# Mutations in a minibinder against a Pseudomonas monooxygenase family protein

The target was an antibiotic biosynthesis monooxygenase family protein from Pseudomonas.

Target sequence: MFARVMTIQIQSGKLEEATAVYRDYVLPVARQQKGFVSALLLTDARTGKAVSTTVWETEANQNADAANGYIQRELARIGTLIVTPPTQEAFEVSVHTYS

Starting minibinder: MSKELKKLVDEAFEKFQKKYGKEIKNSSKSKKVLYFAWFLARKLKKKGLDPKKEEYLFSNLKKYFD

Folding the sequences together gives this model.
Amino acid sequence: MFARVMTIQIQSGKLEEATAVYRDYVLPVARQQKGFVSALLLTDARTGKAVSTTVWETEANQNADAANGYIQRELARIGTLIVTPPTQEAFEVSVHTYS
Amino acid sequence: MSKELKKLVDEAFEKFQKKYGKEIKNSSKSKKVLYFAWFLARKLKKKGLDPKKEEYLFSNLKKYFD
């Protein structure tokens, strides 16, 4: 399994709005992509920092999602709430568990 | 109508390259596209446009980094 981790700084006071955009627009599109496994949006209300982790069955599934322009369209919806250039990193998932 | 908005995106790319081009020179294509998409969203807002309503402008930003 492979994960894409995106780190963003959300404008003060906009964390609830950003969470709603993620829940209502970003996540439904990601779930429709081939090989989608799971997603997590982490937020810190003290700082406005957010971390999005999206897990895929294969590296090819992750690369196809990145190539299809979905991230660009996500930024059309959330980019005005992000105050610094977003970053992203890719990882292989070495341990993945649910309770 | 698409011609006017396309010109706006082209101009946004020129400004983006002036501000971030050196910083991202050796970055992956995906990182360059991510930065530009973020920059474009904010640029459209400054011009009084709603990036969500102009989402189609975001669908092929990778072409700027060929």

Every structure and outcome here was computed by a predictive model, and none was measured in a laboratory.

1. There was reason to expect that p.Phe58Ala made binding much weaker than in the starting design, the initial running best. In binder helix 3, Phe58 had rested against Gln72, Arg73 and Ala76 of a target helix. The mutant could not be placed confidently, perhaps because a methyl group covered so little of that surface.

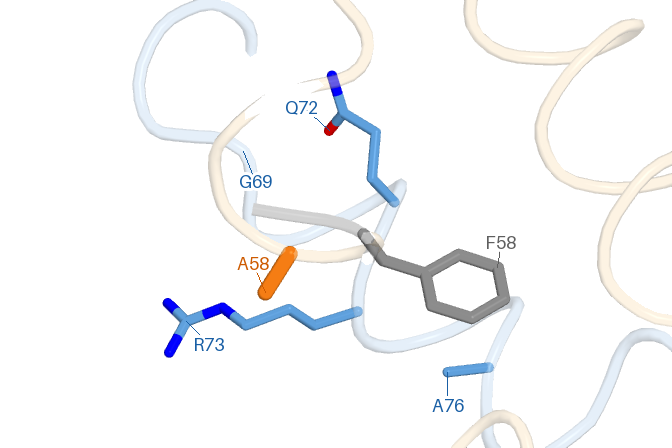
The p.Phe58Ala mutant is overlaid on the earlier pose near target Gln72, Arg73 and Ala76, with the old side chain gray, the new one orange and target residues blue. Throughout, dashed lines are the polar contacts of just the one model drawn; some don't hold up in repeat predictions, and the text doesn't count them.

2. The p.Tyr35Arg mutant was assessed next, and its predicted binding was weaker than that of the running best. Tyr35, in binder helix 2, had lain against Pro85 in a target loop, and arginine kept that contact. Aromatic faces pair well with proline rings, so a flexible, charged chain was probably a poorer partner.

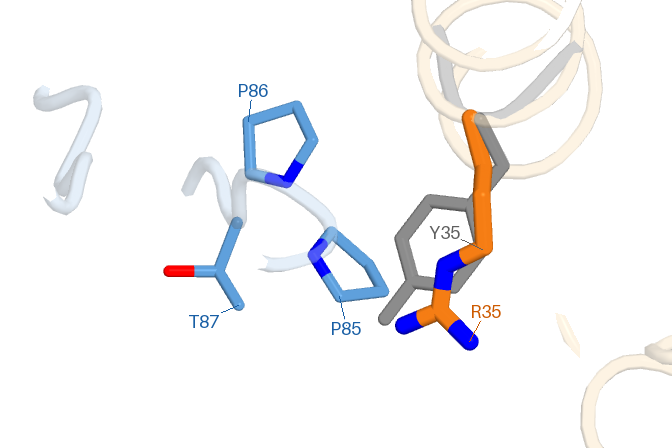
The p.Tyr35Arg mutation is shown beside target Pro85, Pro86 and Thr87.

3. With p.Pro51Tyr in place, the prediction left the running best as the better binder. Pro51, in binder helix 3, had nestled against target Ala76 and Thr80. No reliable pose emerged with tyrosine, which may have been too large for the site or lacked proline's useful restraint on the backbone.

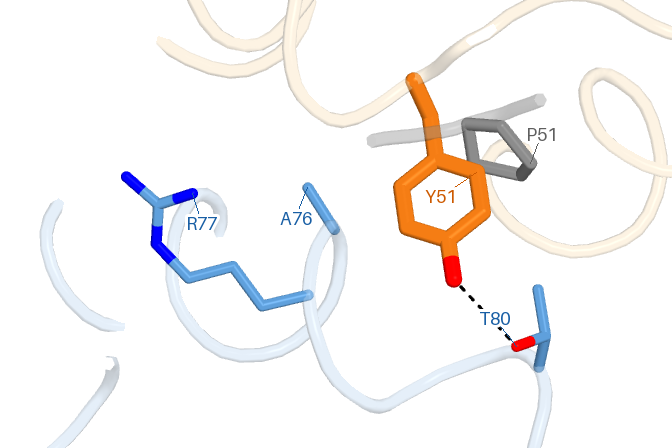
The p.Pro51Tyr mutation is shown with target Ala76, Arg77 and Thr80.

4. After p.Phe58Val, the binder was predicted to hold the target more loosely than the running best did. The ring that had spanned target Gln72, Arg73 and Ala76 was gone, and the pose was uncertain. Valine is hydrophobic but short, which suggested that nonpolar character was not enough without reach.

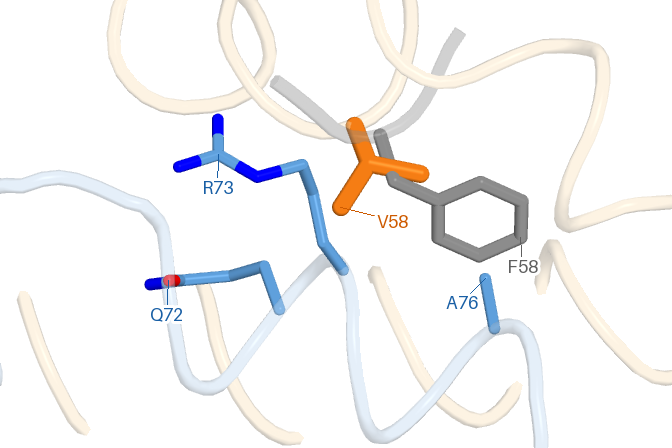
The p.Phe58Val mutation is shown near target Gln72, Arg73 and Ala76.

5. Introduced together into the running best, p.Ser30Phe and p.Ala37Lys produced a large loss in predicted binding. In binder helix 2, Ser30 had only grazed target Gln88, while Ala37 had fitted against target Gln72 and Leu75. The mutant had no dependable pose. Lysine might have crowded the alanine's site, but neither mutation was tested alone.

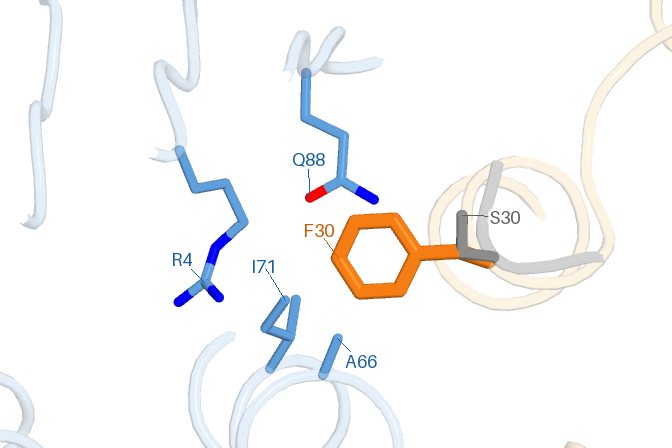
The p.Ser30Phe mutation is shown near target Arg4, Ala66, Ile71 and Gln88, with the mutant overlaid on the earlier pose.

6. The p.Phe58Asn mutation was expected to weaken binding. A small polar amide replaced the ring lying across target Gln72, Arg73 and Ala76, and the binder's placement was again unresolved. Together with alanine and valine, this pointed to a need for a broad nonpolar surface at binder position 58.

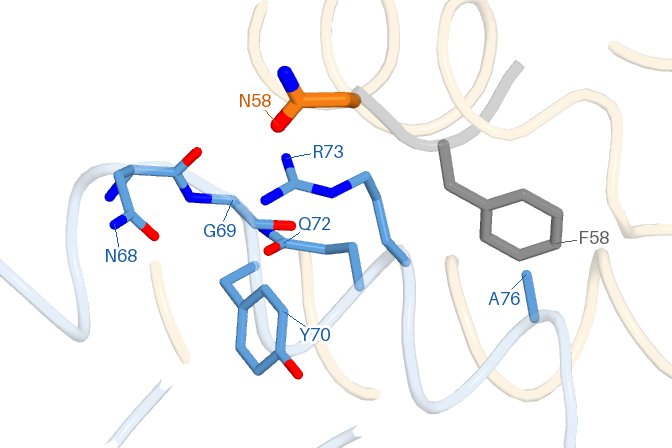
The p.Phe58Asn mutation is shown with target residues including Gly69, Gln72, Arg73 and Ala76.

7. For the mutant combining p.Lys31Asp and p.Tyr35Trp, predicted binding was stronger than that of the running best. In binder helix 2, Lys31 had hardly reached Gln88 on a target strand, whereas Asp31 hydrogen-bonded to it. Trp35 kept tyrosine's contact with target Pro85 and added a hydrogen bond to the backbone of target Pro86, as its indole NH is equipped to do. Either mutation could have contributed, and both were carried forward.

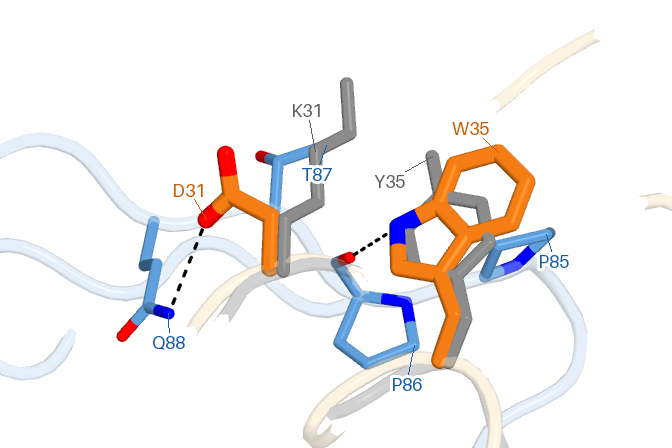
The p.Lys31Asp and p.Tyr35Trp mutations are shown with target Pro85, Pro86, Thr87 and Gln88.

8. Once p.Ala41Lys was made, the running best remained by far the better binder in the prediction. Ala41, in binder helix 2, had sat against target Gly79, and the mutant found no trustworthy pose. Glycine lets a neighboring helix approach closely, so there was probably little room for a long, charged side chain.

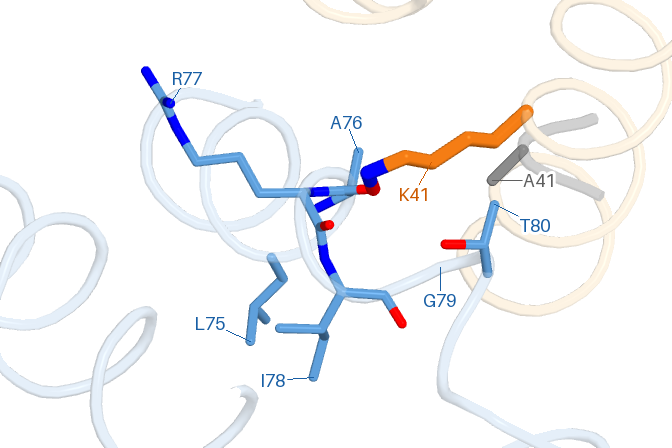
The p.Ala41Lys mutation is shown beside the target stretch from Leu75 to Thr80.

9. After p.Asp31Thr, the binder was modelled as holding on about as tightly as the running best. Threonine preserved the hydrogen bond to target Gln88, although binder Leu34 lost contact with target Thr87. A neutral hydroxyl apparently served as well as a negative charge here. Asp31 was retained.

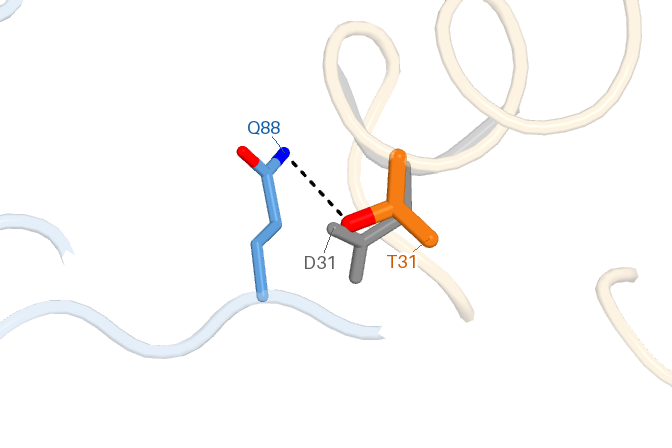
The p.Asp31Thr mutation is shown next to target Gln88.

10. Placed in the running best, p.Glu54Leu produced a gain in predicted binding and was carried forward. Neither residue at this position in binder helix 3 touched the target consistently, so the contacts did not explain the gain. Leucine may have steadied the helix or its packing within the binder.

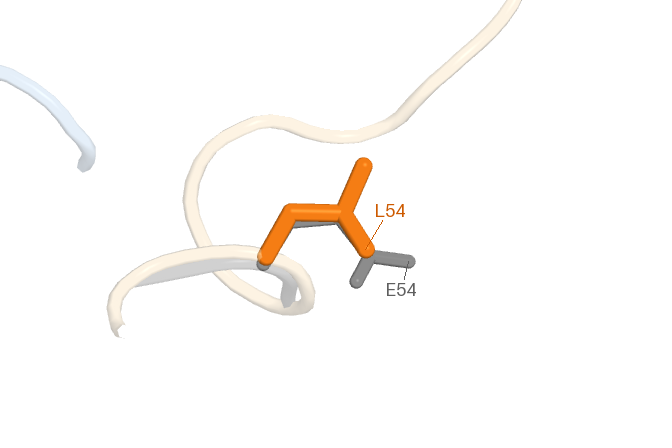
The p.Glu54Leu mutation is shown, with no target residue near enough to draw.

11. There was reason to expect that p.Phe58Ala, now tried in the updated running best, made binding weaker. Ala58 touched target Ile71 and Gln72 but gave up Arg73 and Ala76. Binder Leu54 reached target Leu75 and Ala76, while binder Val33 and Ala37 lost target Gln72, and binder Leu34 lost target Leu75. Removing the ring thus seemed to disturb the neighboring helix too, and the new leucine contacts did not compensate.

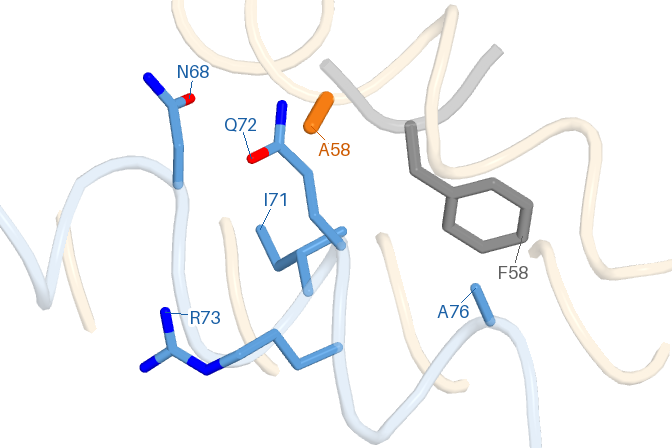
The p.Phe58Ala mutation is shown with target Asn68, Ile71, Gln72, Arg73 and Ala76.

12. The next mutant carried p.Lys52Thr and p.Asp66Asn, and its computed binding was on par with that of the running best. In binder helix 3, Thr52 kept lysine's contact with target Arg77 but lacked its backbone-to-backbone hydrogen bond with target Ala76. The binder's terminal residue 66 made no lasting target contact in either form. Neither mutation was kept.

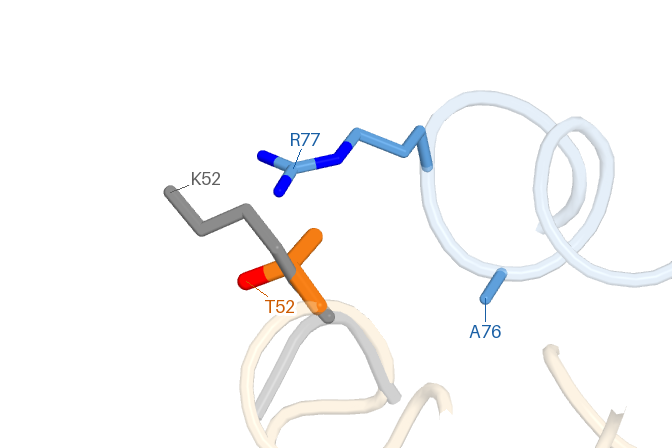
The p.Lys52Thr mutation is shown beside target Ala76 and Arg77.

13. With p.Lys22Glu in place, the running best was predicted to be roughly matched as a binder. This position in binder helix 1 had no persistent contact with the target before or after, which probably explained why reversing its charge mattered so little. Lys22 stayed.

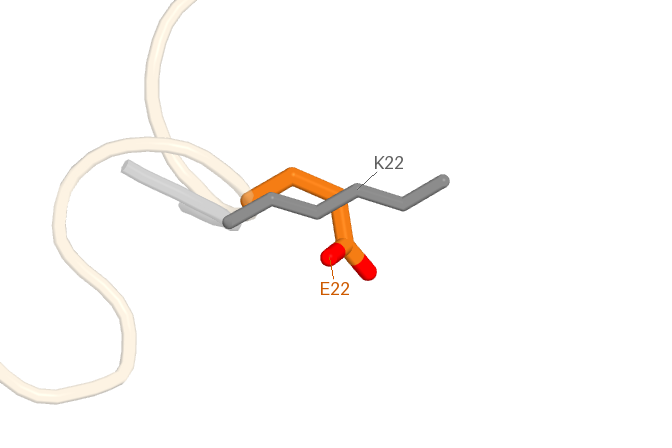
The p.Lys22Glu mutation is shown, with no target residue within drawing range.

14. After p.Lys52Thr alone, the binder's predicted hold was about as tight as that of the running best. Contact with target Arg77 again survived while the backbone hydrogen bond to target Ala76 disappeared. That bond therefore seemed dispensable, and comparison with mutant 12 implied that p.Asp66Asn had little effect. The running best was unchanged.

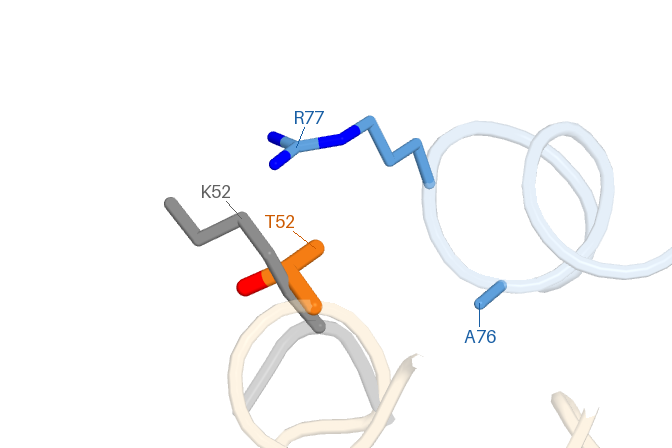
The single p.Lys52Thr mutation is shown near target Ala76 and Arg77.

15. Introduced into the running best, p.Leu34Val and p.Phe58Ala produced a large loss in computed binding. In binder helix 2, Val34 kept target Leu75 and Pro86 and gained Ile71, but lost Thr87 and Gln88. Ala58 touched only target Gln72. Binder Leu54 picked up target Ala76, but binder Ala41 left target Gly79 and binder Lys52 lost its backbone hydrogen bond. The loss exceeded that in mutant 11, suggesting that the shorter valine added a cost, at least with the ring absent.

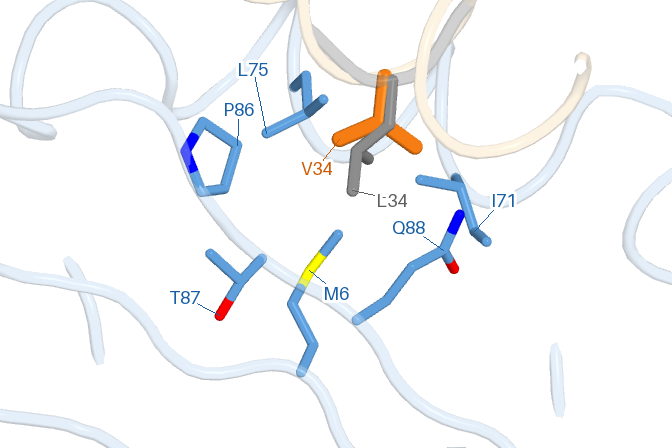
The p.Leu34Val mutation is shown with target Met6, Ile71, Leu75, Pro86, Thr87 and Gln88.

16. The pairing of p.Glu55Asp with p.Phe58Ala was expected to make binding much weaker. In binder helix 3, Asp55 preserved the salt bridge to target Arg77 but lay against target Gln72 instead of Arg73 and Ala76. Ala58 reached only target Ile71. Binder Leu54 gained target Leu75 as binder Leu34 and Ala37 lost it, and binder Trp38 lost target Gly79. Since this also fared worse than mutant 11, glutamate's length probably mattered alongside its charge, though aspartate was never tested alone.

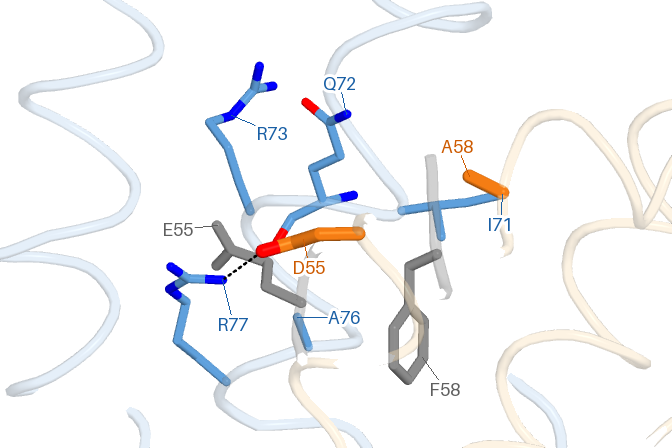
The p.Glu55Asp and p.Phe58Ala mutations are shown with target Ile71, Gln72, Arg73, Ala76 and Arg77.

17. The p.Trp38Ile mutant had far weaker predicted binding than the running best. Trp38, in binder helix 2, had covered target Gly79, Ile82, Thr84, Pro85 and Pro86 and hydrogen-bonded to the backbone of Ile82. Isoleucine offers neither a broad ring nor a side-chain hydrogen-bond donor, which may explain why no convincing pose was found.

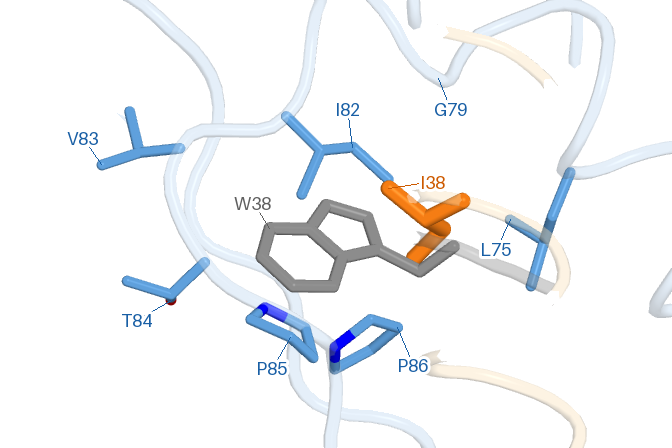
The p.Trp38Ile mutation is shown with target Leu75, Gly79 and the loop from Ile82 to Pro86.

18. When p.Trp38Ser was made, the running best came out as much the better binder in the prediction. Ser38 retained only target Gly79 and Ile82, without the hydrogen bond, and the binder shifted. Binder Ser30 moved its hydrogen bond from target Gln88 to the backbone of Ala66, and binder Asp31 formed a salt bridge with target Arg4. Binder Val33 traded target Gln72 for Leu75, which binder Leu34 lost. These new contacts evidently could not replace the tryptophan.

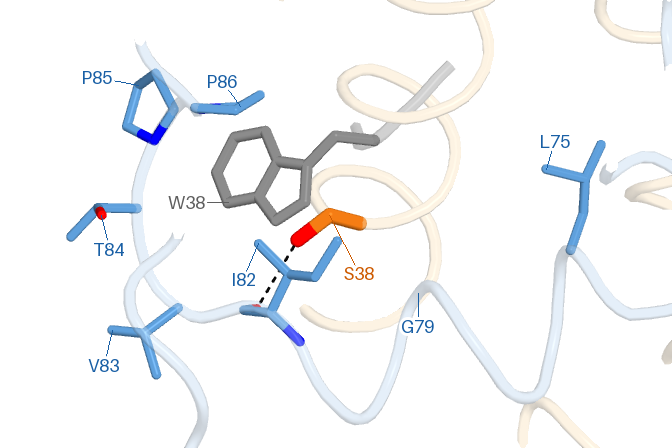
The p.Trp38Ser mutation is shown near target Leu75, Gly79 and residues Ile82 to Pro86.

19. After p.Ser30Leu, the binder was predicted to hold the target more tightly than the running best did, and the mutation was kept. Ser30 had hydrogen-bonded to target Gln88, whereas Leu30 packed against both Gln88 and target Ala66. Binder Leu34 lost contact with target Pro86. Burying more nonpolar surface plausibly outweighed the loss of a hydrogen bond that water could also supply.

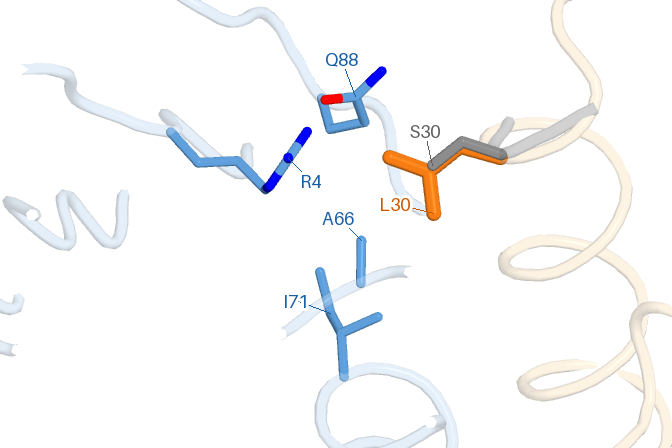
The p.Ser30Leu mutation is shown with target Arg4, Ala66, Ile71 and Gln88.

Mutant 19 was the best design overall, carrying p.Ser30Leu, p.Lys31Asp, p.Tyr35Trp and p.Glu54Leu. Its interface was modelled confidently, and its predicted binding was far stronger than that of the starting design.

Final sequence: MSKELKKLVDEAFEKFQKKYGKEIKNSSKLDKVLWFAWFLARKLKKKGLDPKKLEYLFSNLKKYFD

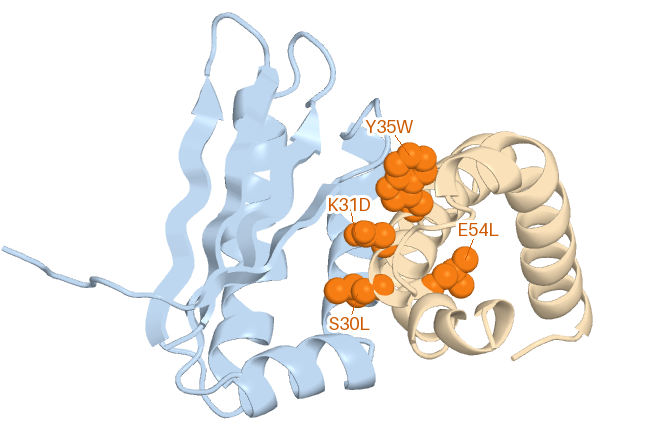
The final complex is shown with the target pale blue, the binder pale orange and side chains that differ from the start as orange spheres.

The predictions favored a binder built around aromatic side chains: Trp38 against the target's Ile82 to Pro86 loop, and Phe58 across target Gln72, Arg73 and Ala76. Every replacement tried at either position weakened predicted binding. Binder position 35 also suited an aromatic ring facing target Pro85, with tryptophan adding a backbone hydrogen bond.

Around these, the predictions favored leucine at binder position 30, against target Ala66 and Gln88, and a hydrogen-bonding partner for Gln88 at 31, either aspartate or threonine. Leucine was preferred at 54 despite making no steady target contact. Evidence from paired mutations supported keeping binder Leu34, which finally touched target Met6, Ile71, Leu75 and Gln88, and binder Glu55, which formed a salt bridge with target Arg77.

Close approaches to the target helix favored compact binder residues: Ala41, Pro51 and, less certainly, Ala37. Binder positions 22, 52 and 66 tolerated the substitutions tried. The changes to avoid, on these predictions, were shrinking the aromatic anchors, putting arginine at 35, and forcing long or bulky side chains against target Gly79, Ala76 and Thr80 from binder positions 41 and 51.